# A nanobody against a DUF3630 family protein

A surface that mixes exposed aromatic rings with amides and charges of both signs poses a chemical problem. A binder can gain by covering the rings, but every polar group it buries gives up water and needs a new partner. Such a surface spans helices and strands of this target, a DUF3630 family protein from Chitinophagaceae.

Target sequence: MRPNDYNTNTTIIDDNATLQQFYGLTNELSRIRKVRFTSKHDEIDNIEWNFKYRGYPLSLNYSIYSGVTLTPQNSKDAKVVIELAGKLKSKTAHQ

Starting nanobody: EVQLVESGGGVVQPGGSLRLSCVASRITVSGRIMAWYRQTPGNQRDWLATIFIRDITEYADSVKGRFTVSRDNAKNTVYLQMNSLRPEDTALYYCRDEETDYWGQGTLVTVSS

Here is the predicted structure of the unmutated complex.
Amino acid sequence: MRPNDYNTNTTIIDDNATLQQFYGLTNELSRIRKVRFTSKHDEIDNIEWNFKYRGYPLSLNYSIYSGVTLTPQNSKDAKVVIELAGKLKSKTAHQ
Amino acid sequence: EVQLVESGGGVVQPGGSLRLSCVASRITVSGRIMAWYRQTPGNQRDWLATIFIRDITEYADSVKGRFTVSRDNAKNTVYLQMNSLRPEDTALYYCRDEETDYWGQGTLVTVSS
């Protein structure tokens, strides 16, 4: 199996974000209905914050190289990611 | 410089409770995303709980229902109420201002008979 297929379902939220902007997005994510955080992995270059949205397990990721992305933990849930990404981008666009 | 001072750790029996405090200076905790982490020897720090702006709270699944994060803006203090403590909760507990990545020295919690 080729492992590179993971990233075909990843949605870029902000490819030029700072860490402060990442945490601002997490604050907005916390205000969206049916979002429940579950775990967080903090590494030197990357933060992975796992949560469920409408019961679907997703990850909000920060990388110092690629910014903020949203990824489904199950590849079948790409439409849920696109829906949620639209809500997050709408909130940042109104700012 | 931001300073975060954790306190309230101690020795407690299994099933017991403790309340940890994190007193902040040079920031106002009500405007910050504040969090609690813990660390056991030889391991990375584990995220436990976050209190977001407007007091929305989120928890790691391992502590949900047992731990509660809150803040008192008048005292510029963040709390972690820990109930139903277990031996595996033994750790050094840290408060963090997520946006500045500042860490304190921590407060030790030991759960043992």

Every structure here is a model, and every verdict on binding is computed from it rather than measured. Numbering runs sequentially along each chain, not by an antibody scheme. All mutations are in the nanobody, whose binding loops are CDR1, CDR2 and CDR3. Each mutant derives from the incumbent, the best design so far, and its mutations are kept only if it becomes the new incumbent.

## Valine in place of Ile53, lysine in place of Arg54, leucine in place of Ile56

In CDR2, Ile53 rests against target Asn27 and hydrogen-bonds to it through the backbone. Arg54 lies near the like charge of target Arg31, and Ile56 covers target Ser30 and Arg31. The mutant is predicted to bind more loosely.

Val53 only grazes Asn27, Leu56 keeps Arg31 but loses Ser30, and Lys54 leaves the repulsion unresolved. Thinner contact with the helix probably explains the loss.

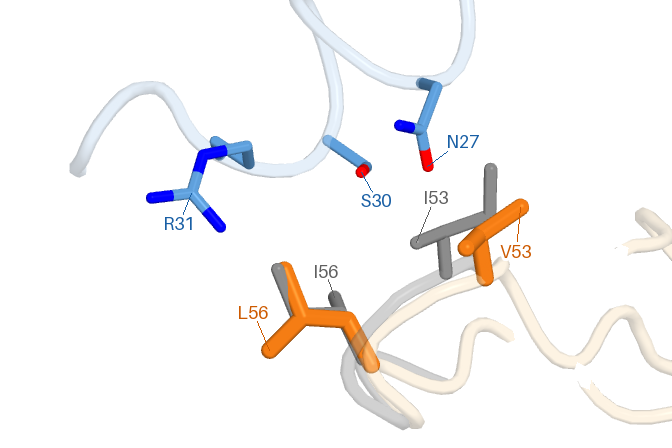
Leucine in place of Ile56 and valine in place of Ile53 beside target Asn27, Ser30 and Arg31, with old side chains gray, new ones orange and target residues blue. Here and below, any dashes link polar atoms that lie close in one sampled model; the text follows the consensus of the predictions, so the two can differ.

## Threonine in place of Ile53, lysine in place of Glu58, lysine in place of Arg96

Ile53 touches target Asn27, while CDR2's Glu58 lies against target Phe37 and hydrogen-bonds to its backbone. In CDR3, Arg96 forms a salt bridge with target Asp42, close to target Lys40. The prediction is a large regression from the incumbent.

No reliable pose emerges. Lys58 may bring an unwelcome positive charge toward target Arg36, though any of these mutations could be responsible.

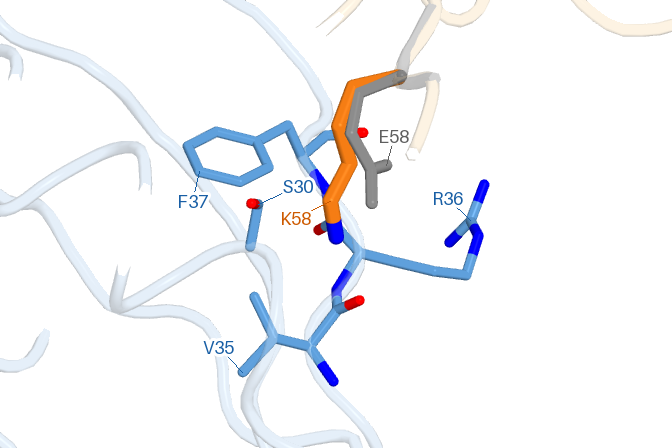
Lysine in place of Glu58, overlaid on the incumbent's pose, near target Arg36 and Phe37.

## Tyrosine in place of Phe52, tryptophan in place of Arg96

Phe52 of CDR2 nestles among target Thr26, Asn27, Ser30, Phe37 and Trp49, and Arg96 pairs with target Asp42. Predicted affinity sinks far below the incumbent's.

The model cannot settle on a complex. Tyrosine's hydroxyl may find no room where helix meets strands, and tryptophan cannot form a salt bridge.

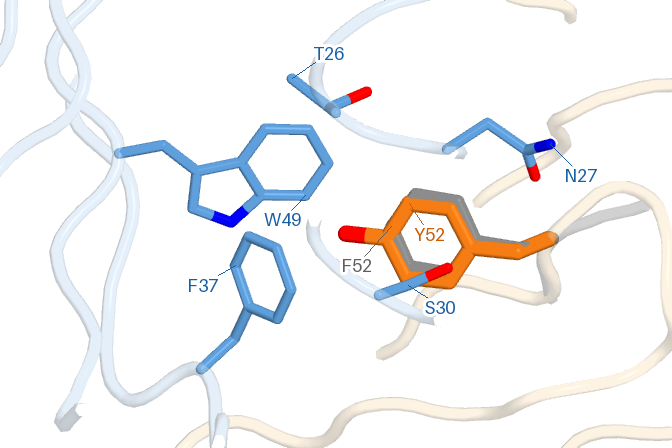
Tyrosine in place of Phe52, overlaid on the incumbent's pose, among target Thr26, Asn27, Ser30, Phe37 and Trp49.

## Serine in place of Thr50, isoleucine in place of Phe52

Thr50 of CDR2 leans on target Trp49, which Phe52 also touches from its niche. This mutant is expected to bind much more loosely.

Its placement is uncertain. Losing both a methyl group and a flat ring plausibly leaves the target's aromatic patch poorly covered.

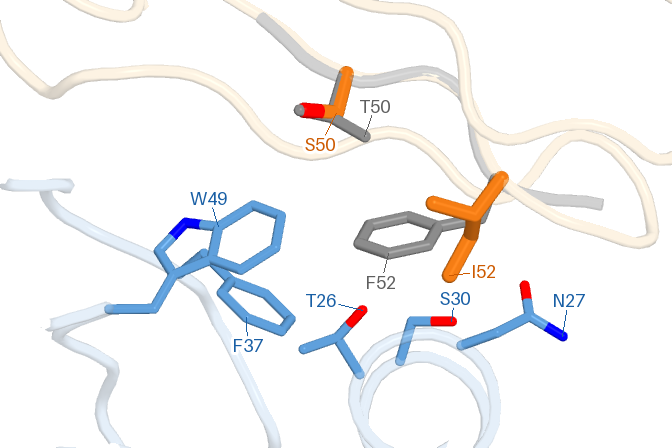
Isoleucine in place of Phe52 and serine in place of Thr50, overlaid on the incumbent's pose, near target Phe37 and Trp49.

## Glutamate in place of Ile53, leucine in place of Arg96

Ile53 meets target Asn27, and Arg96 reaches target Asp42. The computed result is a steep regression.

No convincing arrangement is found. Leucine gives Asp42 no polar partner, while glutamate may be costly to strip of water against the helix.

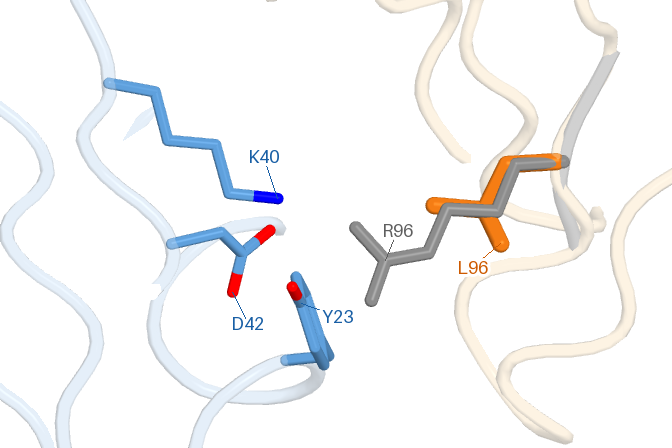
Leucine in place of Arg96, overlaid on the incumbent's pose, near target Tyr23, Lys40 and Asp42.

## Tryptophan in place of Ile33, tryptophan in place of Glu99

Ile33 in CDR1 and Glu99 in CDR3 both lie against target Tyr23. Modelled affinity drops well below the incumbent's.

The binder has no dependable pose. Two bulky indole rings may simply be too much to fit around the same tyrosine.

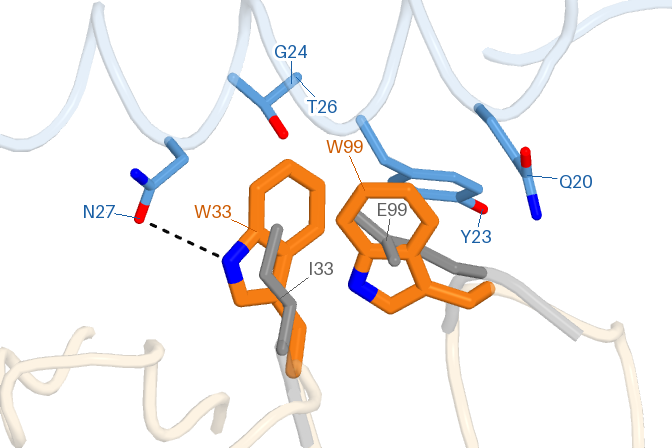
Tryptophan in place of both Ile33 and Glu99, near target Gln20, Tyr23 and Asn27.

## Valine in place of Thr50, methionine in place of Glu98

Thr50 contacts target Trp49. CDR3's Glu98 touches target Tyr23 and forms a salt bridge with target Lys40, near the like charge of target Asp42. Binding is predicted to be far looser.

The docking is unresolved. Valine keeps threonine's shape without its hydroxyl, and methionine removes an acid from a charged cluster. Either loss of polarity could matter.

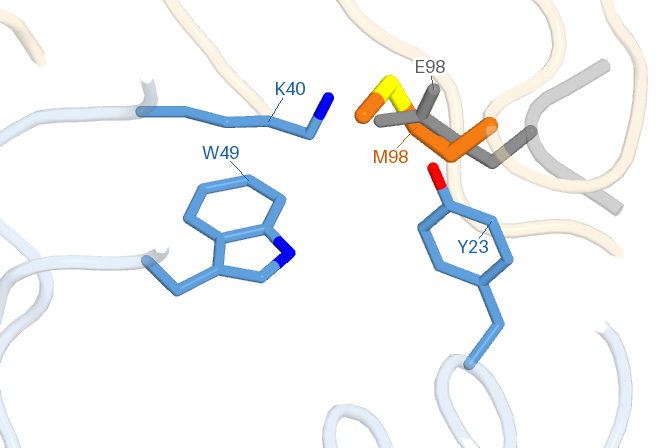
Methionine in place of Glu98, near target Tyr23, Lys40 and Trp49.

## Leucine in place of Ile53, leucine in place of Glu58

Ile53 sits on target Asn27, and Glu58 hydrogen-bonds to the backbone of target Phe37. The model predicts a major regression.

It offers no trustworthy complex. Leu58 could cover polar backbone atoms without satisfying them, and Leu53 may fit the helix poorly.

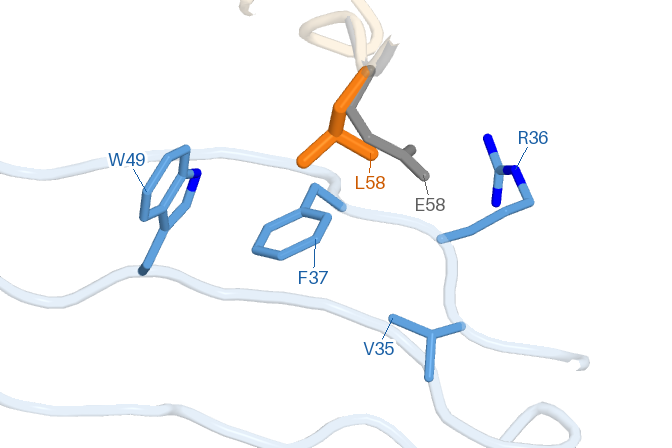
Leucine in place of Glu58, overlaid on the incumbent's pose, near target Val35, Arg36, Phe37 and Trp49.

## Serine in place of Ile53, leucine in place of Glu99

Ile53 hydrogen-bonds to target Asn27 only through its backbone, and Glu99 rests on target Tyr23. Predicted affinity rises above the incumbent's, so both mutations carry forward.

Ser53 keeps the backbone bond and adds a side-chain bond to Asn27. Leu99 settles against target Gln20, and the binder's Ile33 now reaches Asn27 too. A small hydroxyl probably suits the amide, while leucine may be cheaper to bury than glutamate. Their shares cannot be separated.

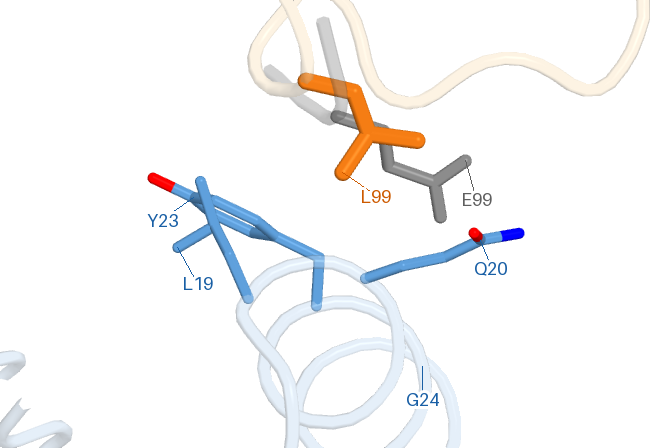
Leucine in place of Glu99, near target Leu19, Gln20, Tyr23 and Gly24.

## Methionine in place of Thr50, aspartate in place of Glu58

Thr50 touches target Trp49, and Glu58 engages target Phe37. The mutant is predicted to bind much more loosely than the new incumbent.

Met50 still touches Trp49, and Asp58 keeps the hydrogen bond while also contacting target Arg36. The damage appears among the binder's other residues: Phe52 leaves Trp49, and framework Asp61 and Lys64 lose hydrogen bonds to the backbone of target Thr38 and Phe37, respectively. The longer methionine may be prying the surfaces apart.

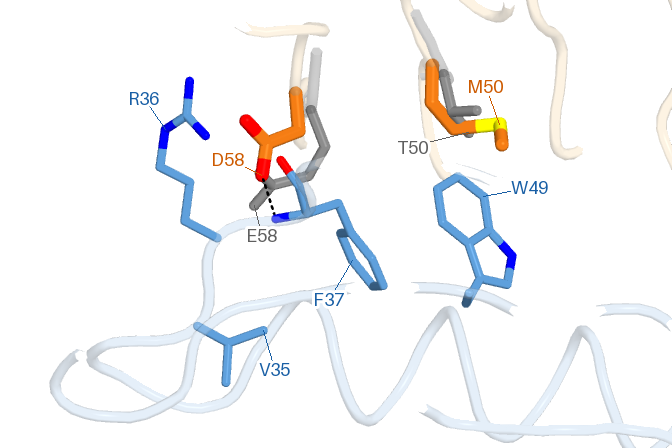
Aspartate in place of Glu58 and methionine in place of Thr50, near target Arg36, Phe37 and Trp49.

## Leucine in place of Phe52, leucine in place of Arg54, threonine in place of Glu98

Phe52 fills its niche beside target Phe37 and Trp49, Arg54 lies against target Arg31, and Glu98 contacts target Tyr23 and Lys40. A large regression is predicted.

No clear pose survives. Any relief from removing the positive charge at 54 seems outweighed, perhaps by losing the ring or the acid.

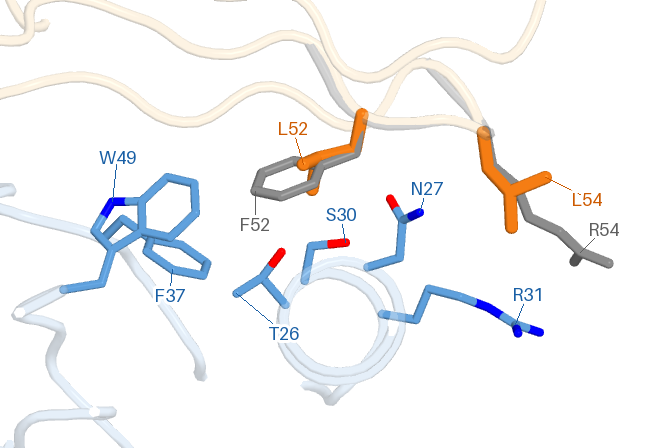
Leucine in place of both Phe52 and Arg54, overlaid on the incumbent's pose, near target Asn27, Arg31, Phe37 and Trp49.

## Leucine in place of Phe52, aspartate in place of Glu98

Phe52 spans the target's helix and strands, while Glu98 pairs with target Lys40. Computed affinity falls far below the incumbent's.

The complex is again poorly defined. Aspartate preserves the charge with shorter reach, whereas leucine preserves hydrophobicity without the broad ring, arguably the greater sacrifice.

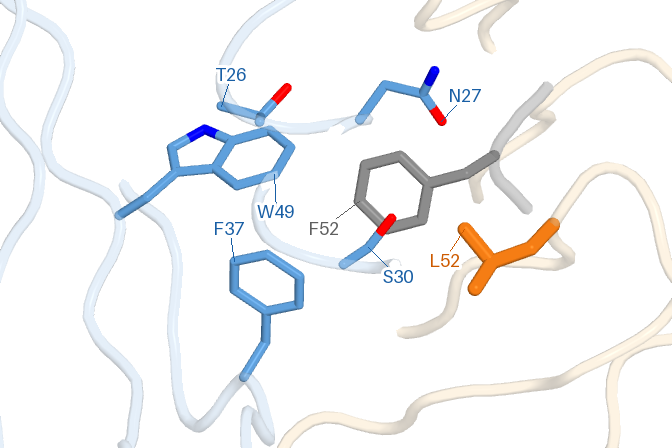
Leucine in place of Phe52, among target Thr26, Asn27, Ser30, Phe37 and Trp49.

## Arginine in place of Ser30, glycine in place of Glu58

The binder's Ser30, in CDR1, has no persistent contact with the target. Glu58 lies on target Phe37 and bonds to its backbone. The mutant is predicted to bind more tightly and becomes the incumbent, with both mutations retained.

The binder's Arg30 likewise finds no lasting partner, Gly58 merely brushes Phe37, and the binder's Lys64 loses its bond to that residue's backbone. These contacts do not explain the gain. They do suggest that Glu58's hydrogen bond is dispensable.

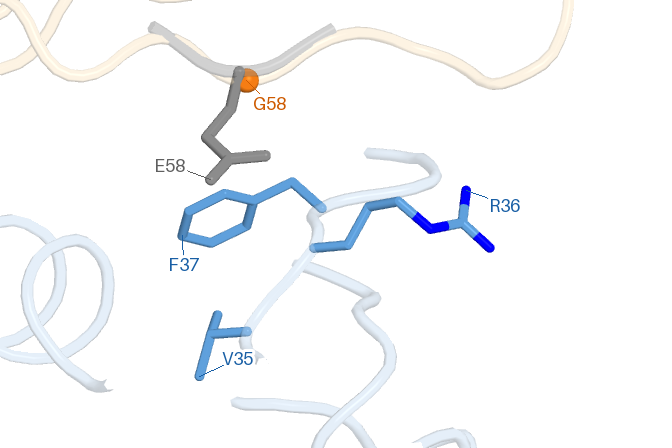
Glycine in place of Glu58, near target Val35, Arg36 and Phe37.

## Tyrosine in place of Phe52, valine in place of Ile56

Phe52 and Ile56 both touch target Ser30, with Phe52 extending to target Trp49 and Ile56 to target Arg31. The modelled outcome is a severe regression.

No credible pose results. Tyrosine at 52 has now fared badly alongside different mutations, which suggests an unwelcome hydroxyl, although the shorter valine may contribute.

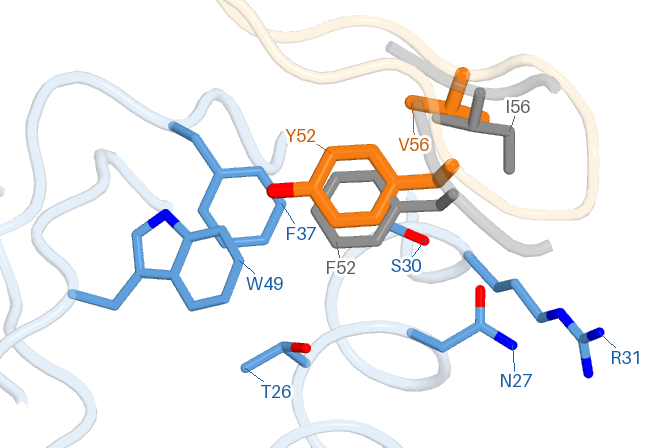
Tyrosine in place of Phe52 and valine in place of Ile56, overlaid on the incumbent's pose, near target Ser30, Arg31, Phe37 and Trp49.

## Methionine in place of Phe52, leucine in place of Ser53

Both original residues meet target Asn27, Phe52 from its niche and Ser53 through hydrogen bonds. Expected affinity sinks far below the incumbent's.

The model finds no firm placement. Flexible methionine is probably a poor substitute for a rigid ring, and leucine has no hydroxyl to offer Asn27.

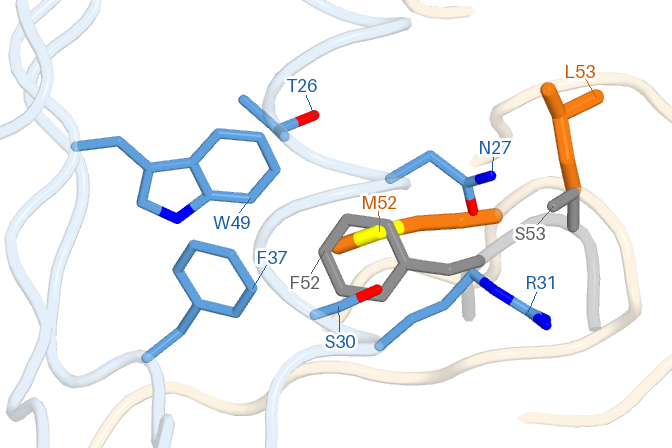
Methionine in place of Phe52 and leucine in place of Ser53, overlaid on the incumbent's pose, near target Asn27, Phe37 and Trp49.

## Methionine in place of Ile33, glutamine in place of Glu98

Ile33 touches target Tyr23 and Asn27, while Glu98 touches Tyr23 and pairs with target Lys40. Much looser binding is predicted.

The nanobody adopts a different pose. Met33 lies against target Leu70, Val81 and Ile82, with a backbone hydrogen bond to target Thr69, and Gln98 skims Ile82. These contacts more likely reflect loss of the original fit than a useful alternative.

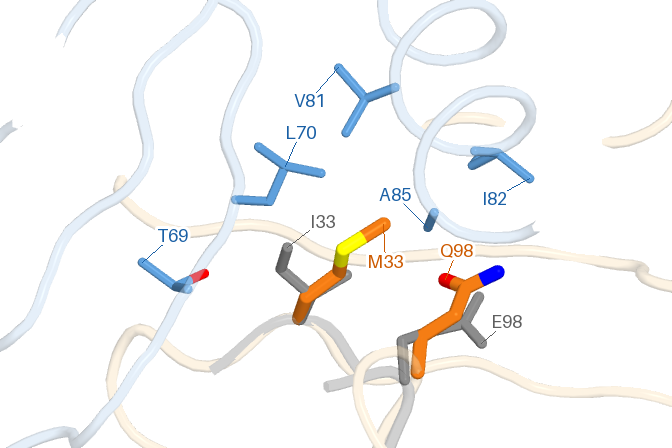
Methionine in place of Ile33 and glutamine in place of Glu98, with the incumbent overlaid on the new pose, near target Thr69, Leu70, Val81 and Ile82.

## Tyrosine in place of Arg54, aspartate in place of Leu99

Arg54 lies against target Arg31 despite their like charges, and Leu99 against target Gln20. The prediction is a sharp regression.

No pose can be assigned with assurance. Aspartate returns a charge to a position where leucine appears comfortable, though tyrosine could also disturb CDR2.

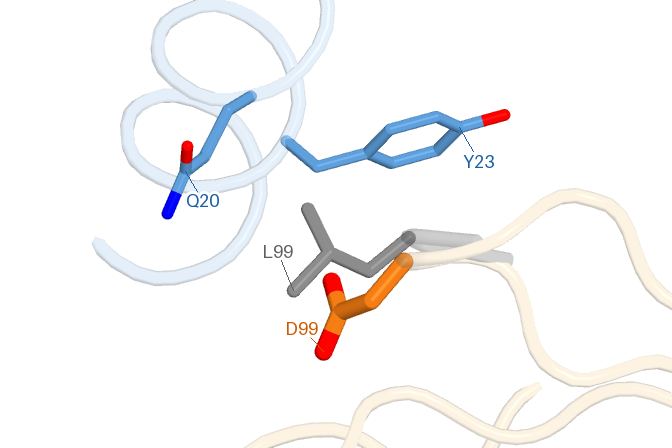
Aspartate in place of Leu99, overlaid on the incumbent's pose, near target Gln20 and Tyr23.

## Aspartate in place of Gly31, glutamine in place of Ile33, aspartate in place of Glu98

The binder's Gly31, in CDR1, makes no regular target contact. Ile33 rests on target Tyr23 and Asn27, and Glu98 contacts target Tyr23 and Lys40. Predicted affinity climbs above the incumbent's, and all these mutations carry forward.

Gln33 hydrogen-bonds to target Thr26 and Asn27. Asp98 stays on Tyr23 without the salt bridge, and Asp31 has no consistent contact. Elsewhere in the binder, Tyr37 gains contact with target Asp42, Lys64 slips off target Arg36, and Ser53 trades its backbone bond to Asn27 for a bond to target Arg31.

Glutamine's amide, both donor and acceptor, is a plausible but unproven source of the gain. Aspartate at 98 is evidently tolerable here, strengthening the suspicion that leucine at 52 caused their earlier joint loss.

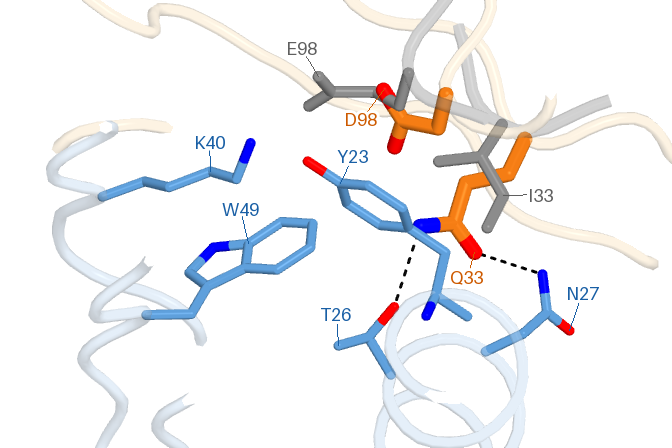
Glutamine in place of Ile33 and aspartate in place of Glu98, near target Tyr23, Thr26, Asn27 and Lys40.

## Aspartate in place of Ile56, leucine in place of Arg96

Ile56 covers target Ser30 and Arg31. Arg96 remains near target Lys40 but no longer shows its salt bridge. The mutant is expected to bind far more loosely.

The model yields no reliable complex. Aspartate might pair with Arg31, but it sacrifices nonpolar cover. Arg96's current contacts do not explain why replacing it would hurt.

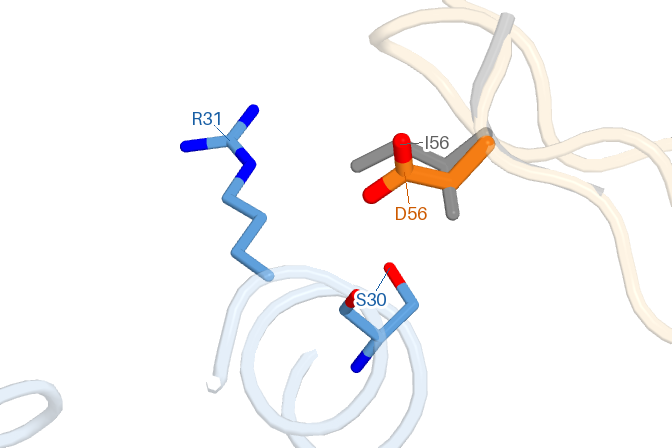
Aspartate in place of Ile56, overlaid on the incumbent's pose, near target Ser30 and Arg31.

## The resulting design

The best design carries Arg30, Asp31, Gln33, Ser53, Gly58, Asp98 and Leu99. It is predicted to bind far better than the starting nanobody, with a confidently modelled interface.

Final nanobody: EVQLVESGGGVVQPGGSLRLSCVASRITVRDRQMAWYRQTPGNQRDWLATIFSRDITGYADSVKGRFTVSRDNAKNTVYLQMNSLRPEDTALYYCRDDLTDYWGQGTLVTVSS

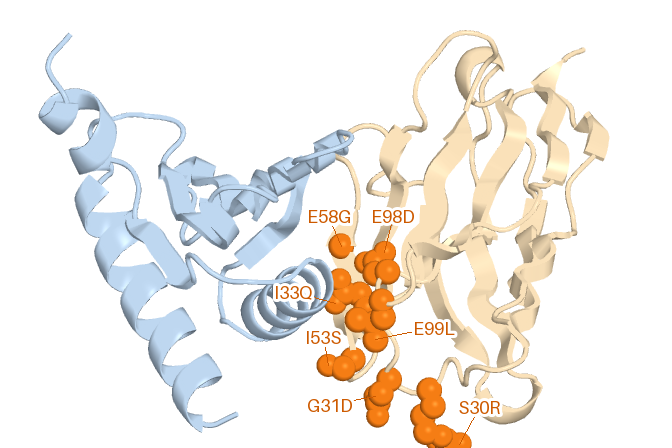
The final complex, with the target pale blue, the binder pale orange and side chains that differ from the start as orange spheres.

## What the target wants from a binder

The predictions favor a nonpolar center built on the binder's Phe52, flanked by Thr50 on target Trp49 and Ile56 on target Ser30 and Arg31. Every mutant altering these positions loses ground, although none alters one alone. The binder's framework, never mutated, holds the strand side: Trp47 covers target Ser39, Lys40 and Trp49, Tyr37 hydrogen-bonds to target Lys40 and Asp42, and Asp61 pairs with target Arg36 and bonds backbone to backbone with target Thr38.

Along the helix, the predictions favor neutral hydrogen-bonding groups around target Asn27, namely glutamine at binder position 33 and serine at 53, with leucine at 99 against target Gln20 and Tyr23. They also favor glycine at 58, an acid at 98 even without its salt bridge, and keeping Arg54 and Arg96 despite nearby like charges. The contribution of binder positions 30 and 31 remains unexplained.

The models argue against tyrosine or an aliphatic residue at 52, paired tryptophans around target Tyr23, and larger side chains at 53. Since the mutations always come in groups, these preferences are firmest as combinations.